Nanobody substitutions against a bacterial STAS/SEC14 domain-containing protein

The surface covered by our nanobody ran from a helical stretch, across exposed strands, to a long, proline-containing loop. It belonged to a bacterial STAS/SEC14 domain-containing protein, and it mixed hydrophobic side chains with polar groups. All the structures and outcomes here were computed rather than measured, so real binding may differ.

The target sequence was: MTPSTQLDFLDLSHRPDLGIVAARWTRPTASHELRAGYHEMLRYATSCDSCTRWLIDSRRRVQVDLRDVHWLTEEFYPTLRRHLNAHVYVAFLIAPYQAGHVHDDSLPALPYTHGDYCSLNQFVDEGEAVRWLVSRQA

The starting nanobody was: EVQLVESGGGLVQAGGSLGLSCSASGLIFRLVVLGWYRQAPGKQREFVARINTDGSTNYADTVKGRFTISRDNAKNTVYLQMNSLKPEDTAVYYCSSLNALAQTYWGQGTLVTVSS

Backbone model:
């Protein structure tokens, strides 16, 4: 059993049968909490056989801070290559109002400009998110 | 206070062309994925086109070869050039932005009507 985090704003779990790490935001977070949470996700995934399939449940975290978007895109995602040395797939679980009625006509993987370190996708249905992650071949 | 404002909608005859633009503010434009979606009366919003941060694009099968998405990071503007328009392209077209936290923002939409 892989150790979990004790952060009160982030629940981490591992499904080794599926090769997925699940990170669930439990409440809105300040910027320092968000950044600590992402660092803990990387630490946890590394301890879980360097898992490259991440489910991030963002249904309870609704705020955006422009600096956090910048940090994630320019600093955090590029570090994934150094730590995991593989492409990471991230499925975001979002609330229906966040999706704006976008259907399960799934969007293609979302590439980043920083060396194609990760692909992002978003879902309102957890089963679909898990199916997308499992179908990714690392 | 992300704001996306579409313009360029209107009435056009089948076979014609129309260009849409969307101005963005309250975001870091180079760091978002930009897209166009559309909603016909009585239908759900559907994907049309997307342009990623690296400039790569994706299109719905129903518009491939006819529509072109582009972005101008210096002007914080995304464009949709629509050619060979058909009556089934009639819809309200929405600009969208998707950030690295998987948050999507929407414009108010611009109506495109393609007459027979």
């Amino acid at each position: 059993m892989t150790p979990s985090t004790q952060l009160d704003f982030l629940d981490l779990s591992h499904r080794p049968d599926l090769g997925i790490v699940a990170a669930r935001w439990t409440r809105p977070t300040a910027s320092h909490e968000l950044r600590a949470g992402y660092h803990e996700m990387l630490r946890y995934a590394t301890s879980c056989d360097s898992c490259t399939r991440w489910l991030i449940d963002s249904r309870r975290r609704v705020q955006v801070d422009l600096r956090d978007v910048h940090w994630l895109t320019e600093e955090f995602y590029p570090t994934l290559r150094r730590h995991l040395n593989a492409h990471v797939y991230v499925a975001f679980l979002i609330a229906p109002y966040q999706a704006g009625h976008v259907h399960d006509d799934s969007l293609p993987a979302l590439p980043y400009t920083h060396g194609d370190y990760c692909s992002l996708n978003q879902f309102v249905d957890e089963g679909e998110a898990v199916r997308w992650l499992v179908s990714r071949q690392a | 206070e992300v704001q996306l404002v579409e313009s360029g909608g209107g009435l056009v005859q089948a076979g014609g062309s129309l260009g849409l633009s969307c101005s963005a503010s309250g975001l870091i434009f180079r760091l978002v994925v930009l897209g166009w979606y559309r909603q016909a009366p009585g239908k759900q919003r559907e994907f049309v086109a997307r342009i990623n941060t690296d400039g790569s694009t994706n299109y719905a099968d129903t518009v491939k070869g006819r529509f072109t998405i582009s972005r101008d990071n210096a002007k914080n503007t995304v464009y949709l050039q629509m050619n060979s328009l058909k009556p089934e392209d009639t819809a309200v077209y929405y600009c969208s932005s998707l950030n690295a936290l998987a948050q999507t923002y929407w414009g108010q939409g611009t109506l495109v009507t393609v007459s027979s």

Numbering ran sequentially along each chain, without an antibody scheme. In the binder's first recognition loop, CDR1, I28 and L31 lay against the target helix, and R30 formed a salt bridge with target E74. CDR2 met target P108. In CDR3, L101 sat among target L34, Y38, R61, V64 and L72, while the backbone of binder A100 hydrogen-bonded to target Y77. Each candidate was made from the current lead and compared with it.

The first candidate combined G26E, L31S and N58L, and scored about level with the start, which remained the lead. Binder S31 kept target T73 but lost H70 and E74, and L58 gave up the contact with target P108. Position 26 still only grazed target L66, and binder Q103 left target V64. Those lost contacts were apparently dispensable, or somehow offset.

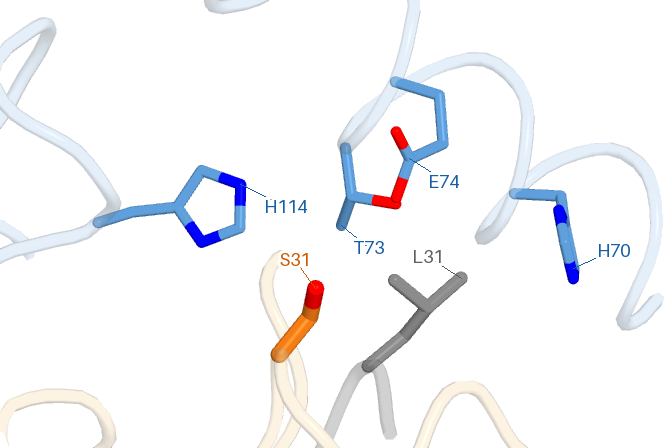
L31S beside target H70, T73 and E74, with the old side chain gray, the new one orange and target residues blue. These views use one predicted model apiece and draw its polar contacts as dashes; the description keeps to bonds found in a majority of the models.

With L31I and N99L, the nanobody was predicted to bind much more weakly. Both original residues had rested on the helix, L31 against target H70, T73 and E74, and N99 against target V69. The candidate could not be placed reliably, so there were no new contacts to explain the drop.

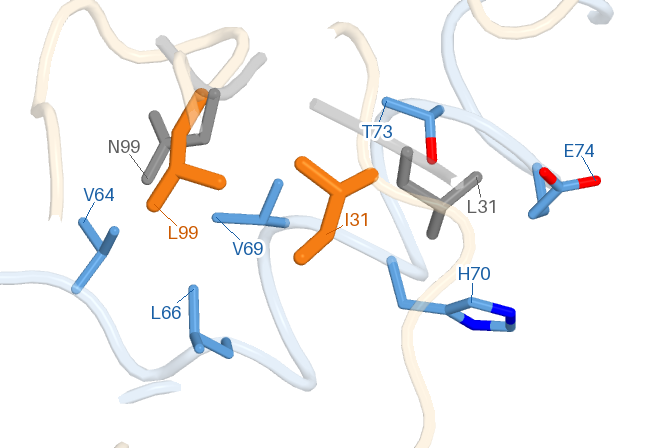
L31I and N99L near target V69, H70, T73 and E74.

The pair I28S and Y105E scored below the current lead. Binder I28 had covered target L66 and H70, whereas Y105 only brushed target V64. Serine may have offered the helix too little hydrophobic surface, but the binding geometry was uncertain and the new glutamate could also have mattered.

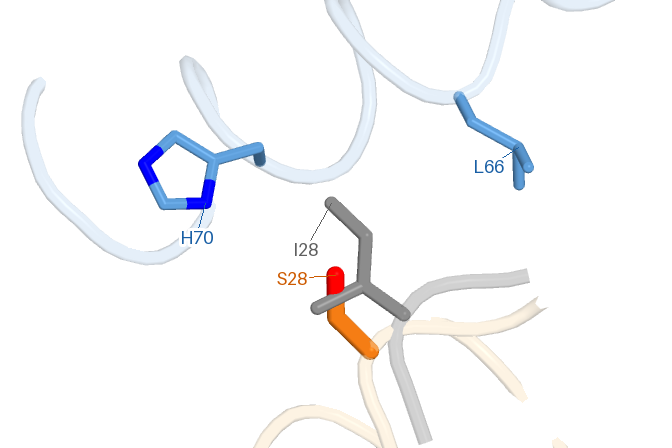
I28S beside target L66 and H70.

Next came N52W, N58F and L98I, which the calculation strongly disfavored. Binder N58 had leaned on target P108, N52 had skimmed target L110 and P111, and L98 had just reached target Q122. Aromatic rings often stack well on prolines, yet this combination gave no dependable complex.

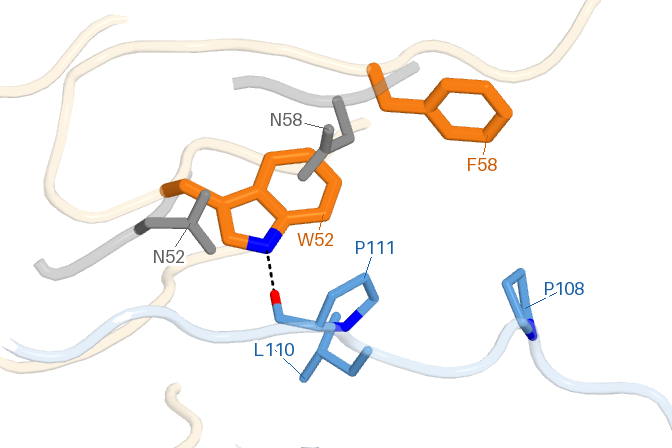
N52W and N58F near target P108, L110 and P111.

For D54E with L98G, predicted affinity was far lower. The original residues had made only glancing contacts, with target T113 and Q122 respectively, and the new placement was unclear. Glycine might have loosened CDR3, though the contacts gave no answer.

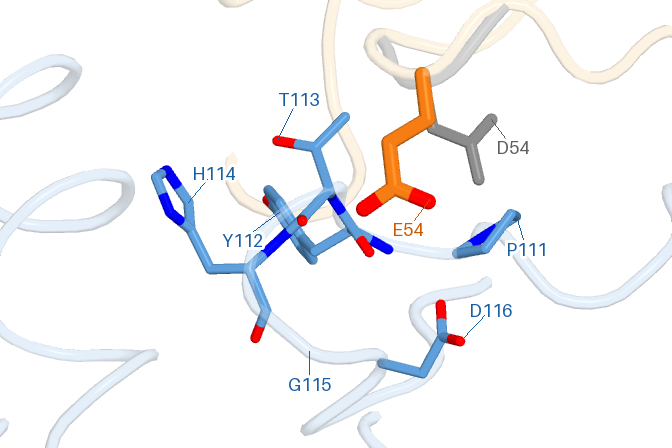
D54E, overlaid on the earlier pose, near target Y112, T113 and H114.

The candidate carrying R50W, L98A and L101F was predicted to bind more tightly and became the current lead. Binder F101 kept target L34, Y38, V64 and L72, lost R61, and added D68 and V69, suggesting that the ring filled this pocket more fully than leucine. A98 lightly touched target Y112. Meanwhile, binder positions 50 and 103 lost their hydrogen bonds to the backbones of target P108 and V62. With three simultaneous substitutions, none could take the credit alone.

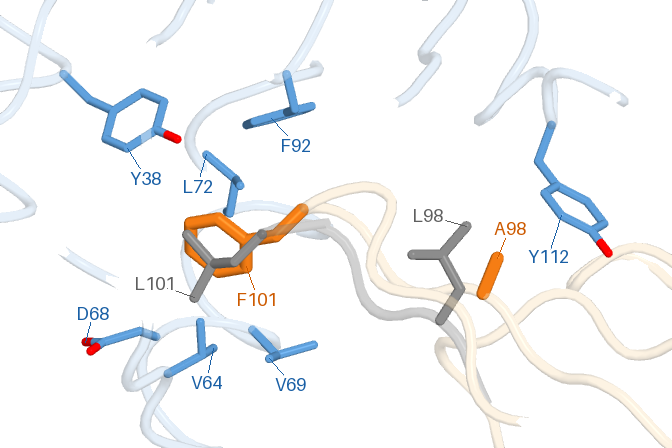
L101F and L98A with target Y38, V64, D68, V69, L72 and Y112.

Adding N52T and S96D to that design put it far below the current lead. Binder N52 had scarcely reached target T113, and S96 had no lasting target contact. No trustworthy arrangement emerged. A charge at the base of CDR3 may have disturbed the nanobody itself.

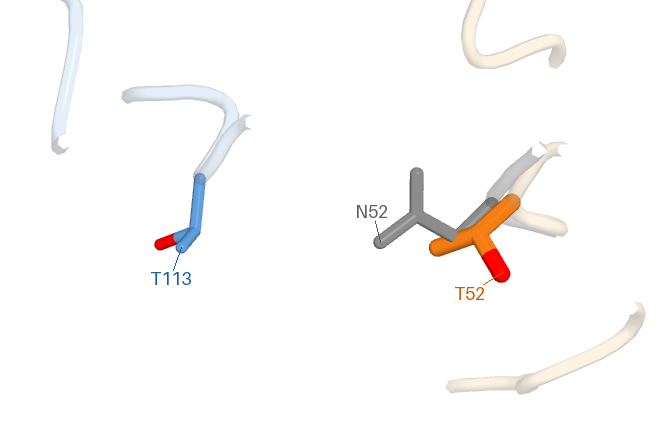
N52T, overlaid on the earlier pose, beside target T113.

Together, A98I, A102F and Q103F were computed to be unfavorable. Binder F102 extended its contacts from target F92 to L120, N121 and Q122, F103 spread along target R61 through V64, and I98 stayed peripheral. However, binder A100 lost its packing and hydrogen bond with target Y77, and T104 lost its bond to target Q122. The extra packing seemed not to repay those losses.

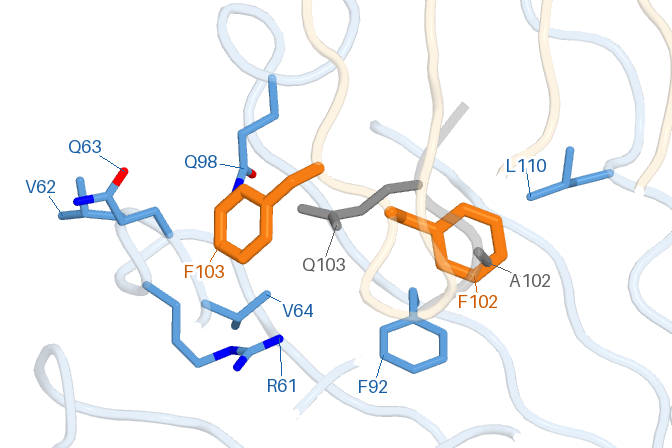
A102F and Q103F near target R61, V62, Q63, V64 and F92.

With I28L and F101N, predicted affinity was higher, and this candidate took over as the current lead. Binder N101 traded the ring's broad packing for hydrogen bonds to target Y38 and R61, while still touching target L72. The pocket thus had polar partners that a small amide could satisfy. L28 kept target H70 but left L66. The binder also shifted: its V33, Y37 and W50 gained contacts with target P111, the S106 backbone and A109 respectively, while its T104 lost the bond to target Q122. The gain may therefore have been spread across the interface.

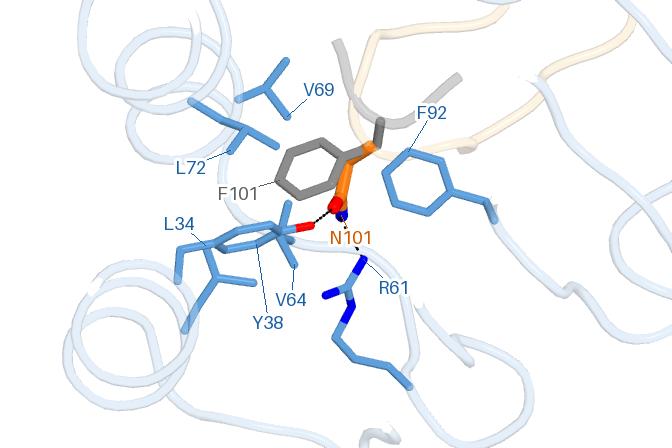
F101N among target L34, Y38, R61, V64 and L72.

The substitutions L28I and A102F were heavily disfavored. The binder adopted a different orientation, with position 28 moving from target H70 to target G100, H101 and V102. Binder A102 had touched target F92 and L110, but F102 kept only F92. The ring perhaps fitted the previous arrangement poorly.

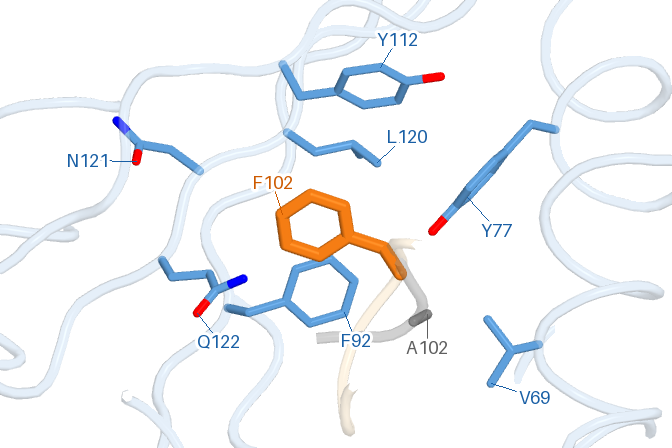
A102F near target Y77, F92 and L120, with the old binder overlaid on the new pose.

R30K with V32Y was predicted to bind far more weakly. Binder R30 had supplied the salt bridge to target E74, and V32 had lain at the edge of target P111. Lysine preserved the charge but not arginine's hydrogen-bonding geometry, and tyrosine added bulk. Without a credible complex, either remained a possible cause.

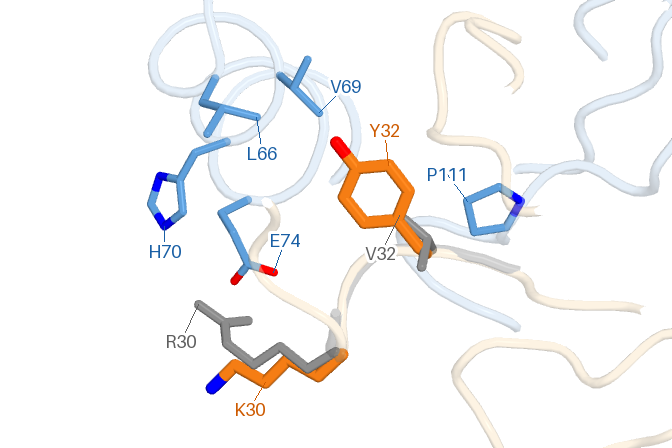
V32Y and R30K, overlaid on the earlier pose, near target H70, E74 and P111.

The candidate with A100M and A102S scored far below the current lead. It docked differently, with M100 against target V62 and V64, whereas alanine had packed and hydrogen-bonded with target Y77. S102 retained target F92 but lost L110. A small residue at binder position 100 may have been what let the backbone approach that tyrosine.

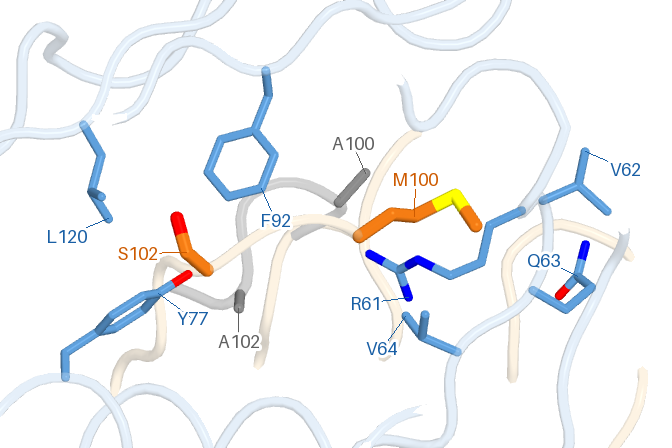
A100M and A102S near target V62, V64, Y77 and F92, with the old binder overlaid on the new pose.

Combining R30D, N99S and A100I was computed to be highly unfavorable. The charge reversal removed the salt bridge to target E74, and S99 only skimmed target V69, where asparagine had packed. In another altered orientation, I100 lay on target V64 and Q98 instead of Y77, again consistent with limited room at that position.

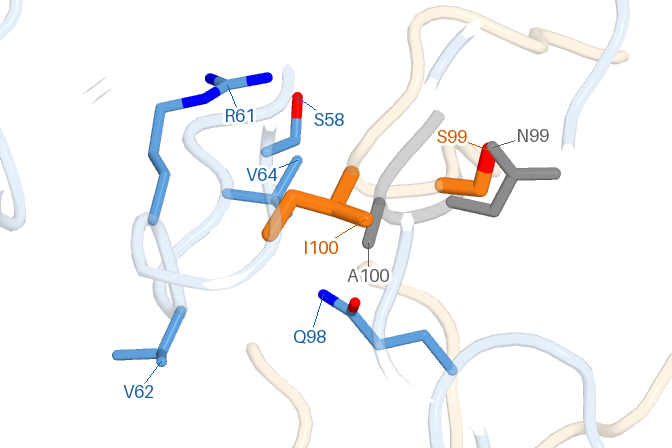
A100I and N99S near target V64 and Q98, with the old binder overlaid on the new pose.

Then W50R and T104I were favored by the calculation, and both were carried forward. The restored arginine rested on target A109, as tryptophan had. Binder T104 had by now only marginal contacts, whereas I104 packed against target P108 and Q122, plausibly a better use of a site that had lost its hydrogen bond. Binder R45 also gained a bond to the backbone of target G100, while Q103 left target Q63.

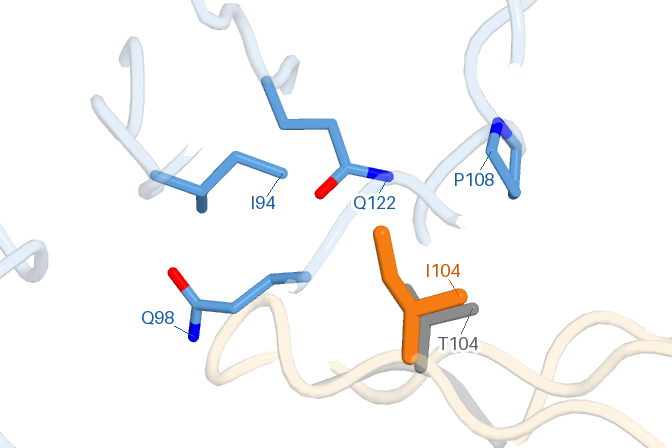
T104I among target I94, Q98, P108 and Q122.

For T53L, N99D and N101F, predicted affinity was lower. Binder F101 recovered its broad packing and bonded to target R61 through its backbone, but the amide's bonds to target Y38 and R61 were gone. D99 stayed on target V69, and L53 remained peripheral. Although binder Q103 gained contacts, binder R45, N52 and W106 lost theirs with target G100, Y112 and A99 respectively.

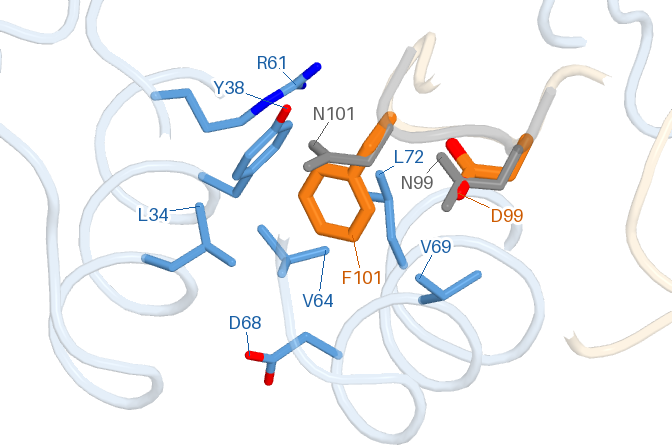
N101F and N99D near target Y38, R61, D68, V69 and L72.

Pairing L34M with N101F scored far below the current lead. Binder position 34 had no stable target contact before or after, and F101 again exchanged hydrogen bonds for packing. The binder shifted, gaining contacts with target L110 and Y112, while its V33 left target A109 and P111 and its Y37 lost the bond to target S106. Methionine may have contributed indirectly, through the nanobody's core.

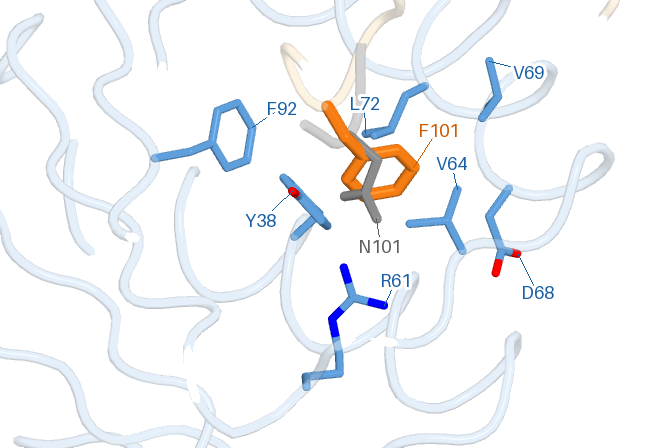
N101F among target Y38, R61, V64, D68 and L72.

With L28M and N52M, the nanobody was predicted to bind much more weakly. In the current lead, L28 lay against target L66 and H70, and N52 both packed against target Y112 and hydrogen-bonded to its backbone. Methionine would be a poor substitute in that bond, although the candidate's placement was too uncertain to confirm this explanation.

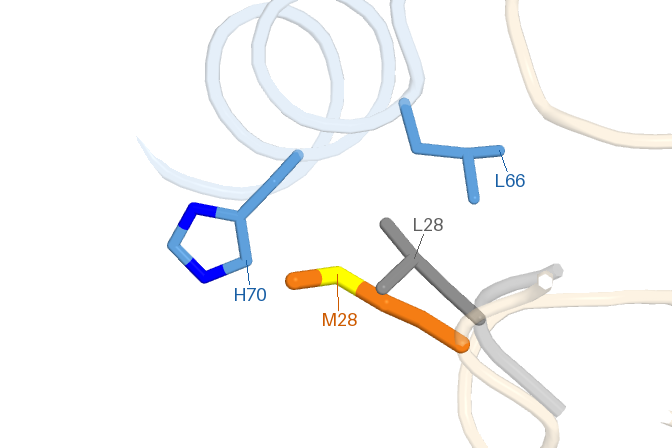
L28M beside target L66 and H70.

The best design overall was the one reached with W50R and T104I. It differed from the start by I28L, L98A, L101N and T104I, and was predicted to bind far more tightly, with a confidently modelled interface.

Its sequence was: EVQLVESGGGLVQAGGSLGLSCSASGLLFRLVVLGWYRQAPGKQREFVARINTDGSTNYADTVKGRFTISRDNAKNTVYLQMNSLKPEDTAVYYCSSANANAQIYWGQGTLVTVSS

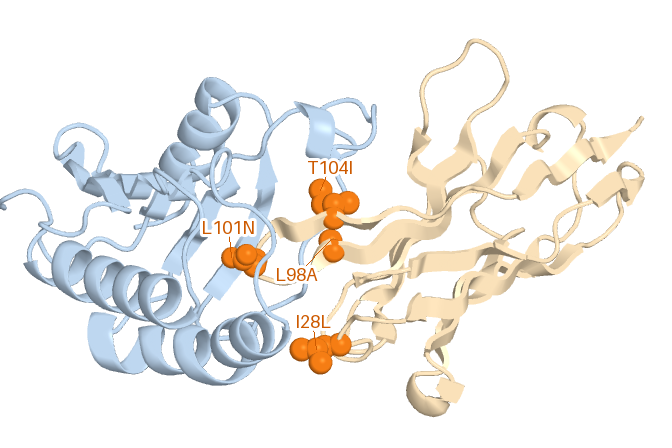
The final complex, with the target pale blue, the binder pale orange and side chains differing from the start as orange spheres.

Because substitutions always came in groups, the preferences at single positions remained inferences. The predictions favored a compact CDR3: alanine at 98, a small residue at 100 with its backbone bonded to target Y77, an amide at 101 for target Y38 and R61, and alanine at 102 against target F92. Around it, they favored aliphatic side chains at binder 28, for target L66 and H70, and at 104, for target P108 and Q122, with arginine at 30 facing target E74. Binder Y37, R45 and N52 held the long target loop through hydrogen bonds to its backbone, supported by packing from binder V33 and W106. The calculation disfavored combinations that enlarged binder 100 or 102, replaced R30 or N52, or returned N101 to phenylalanine, even when individual side chains touched more of the target.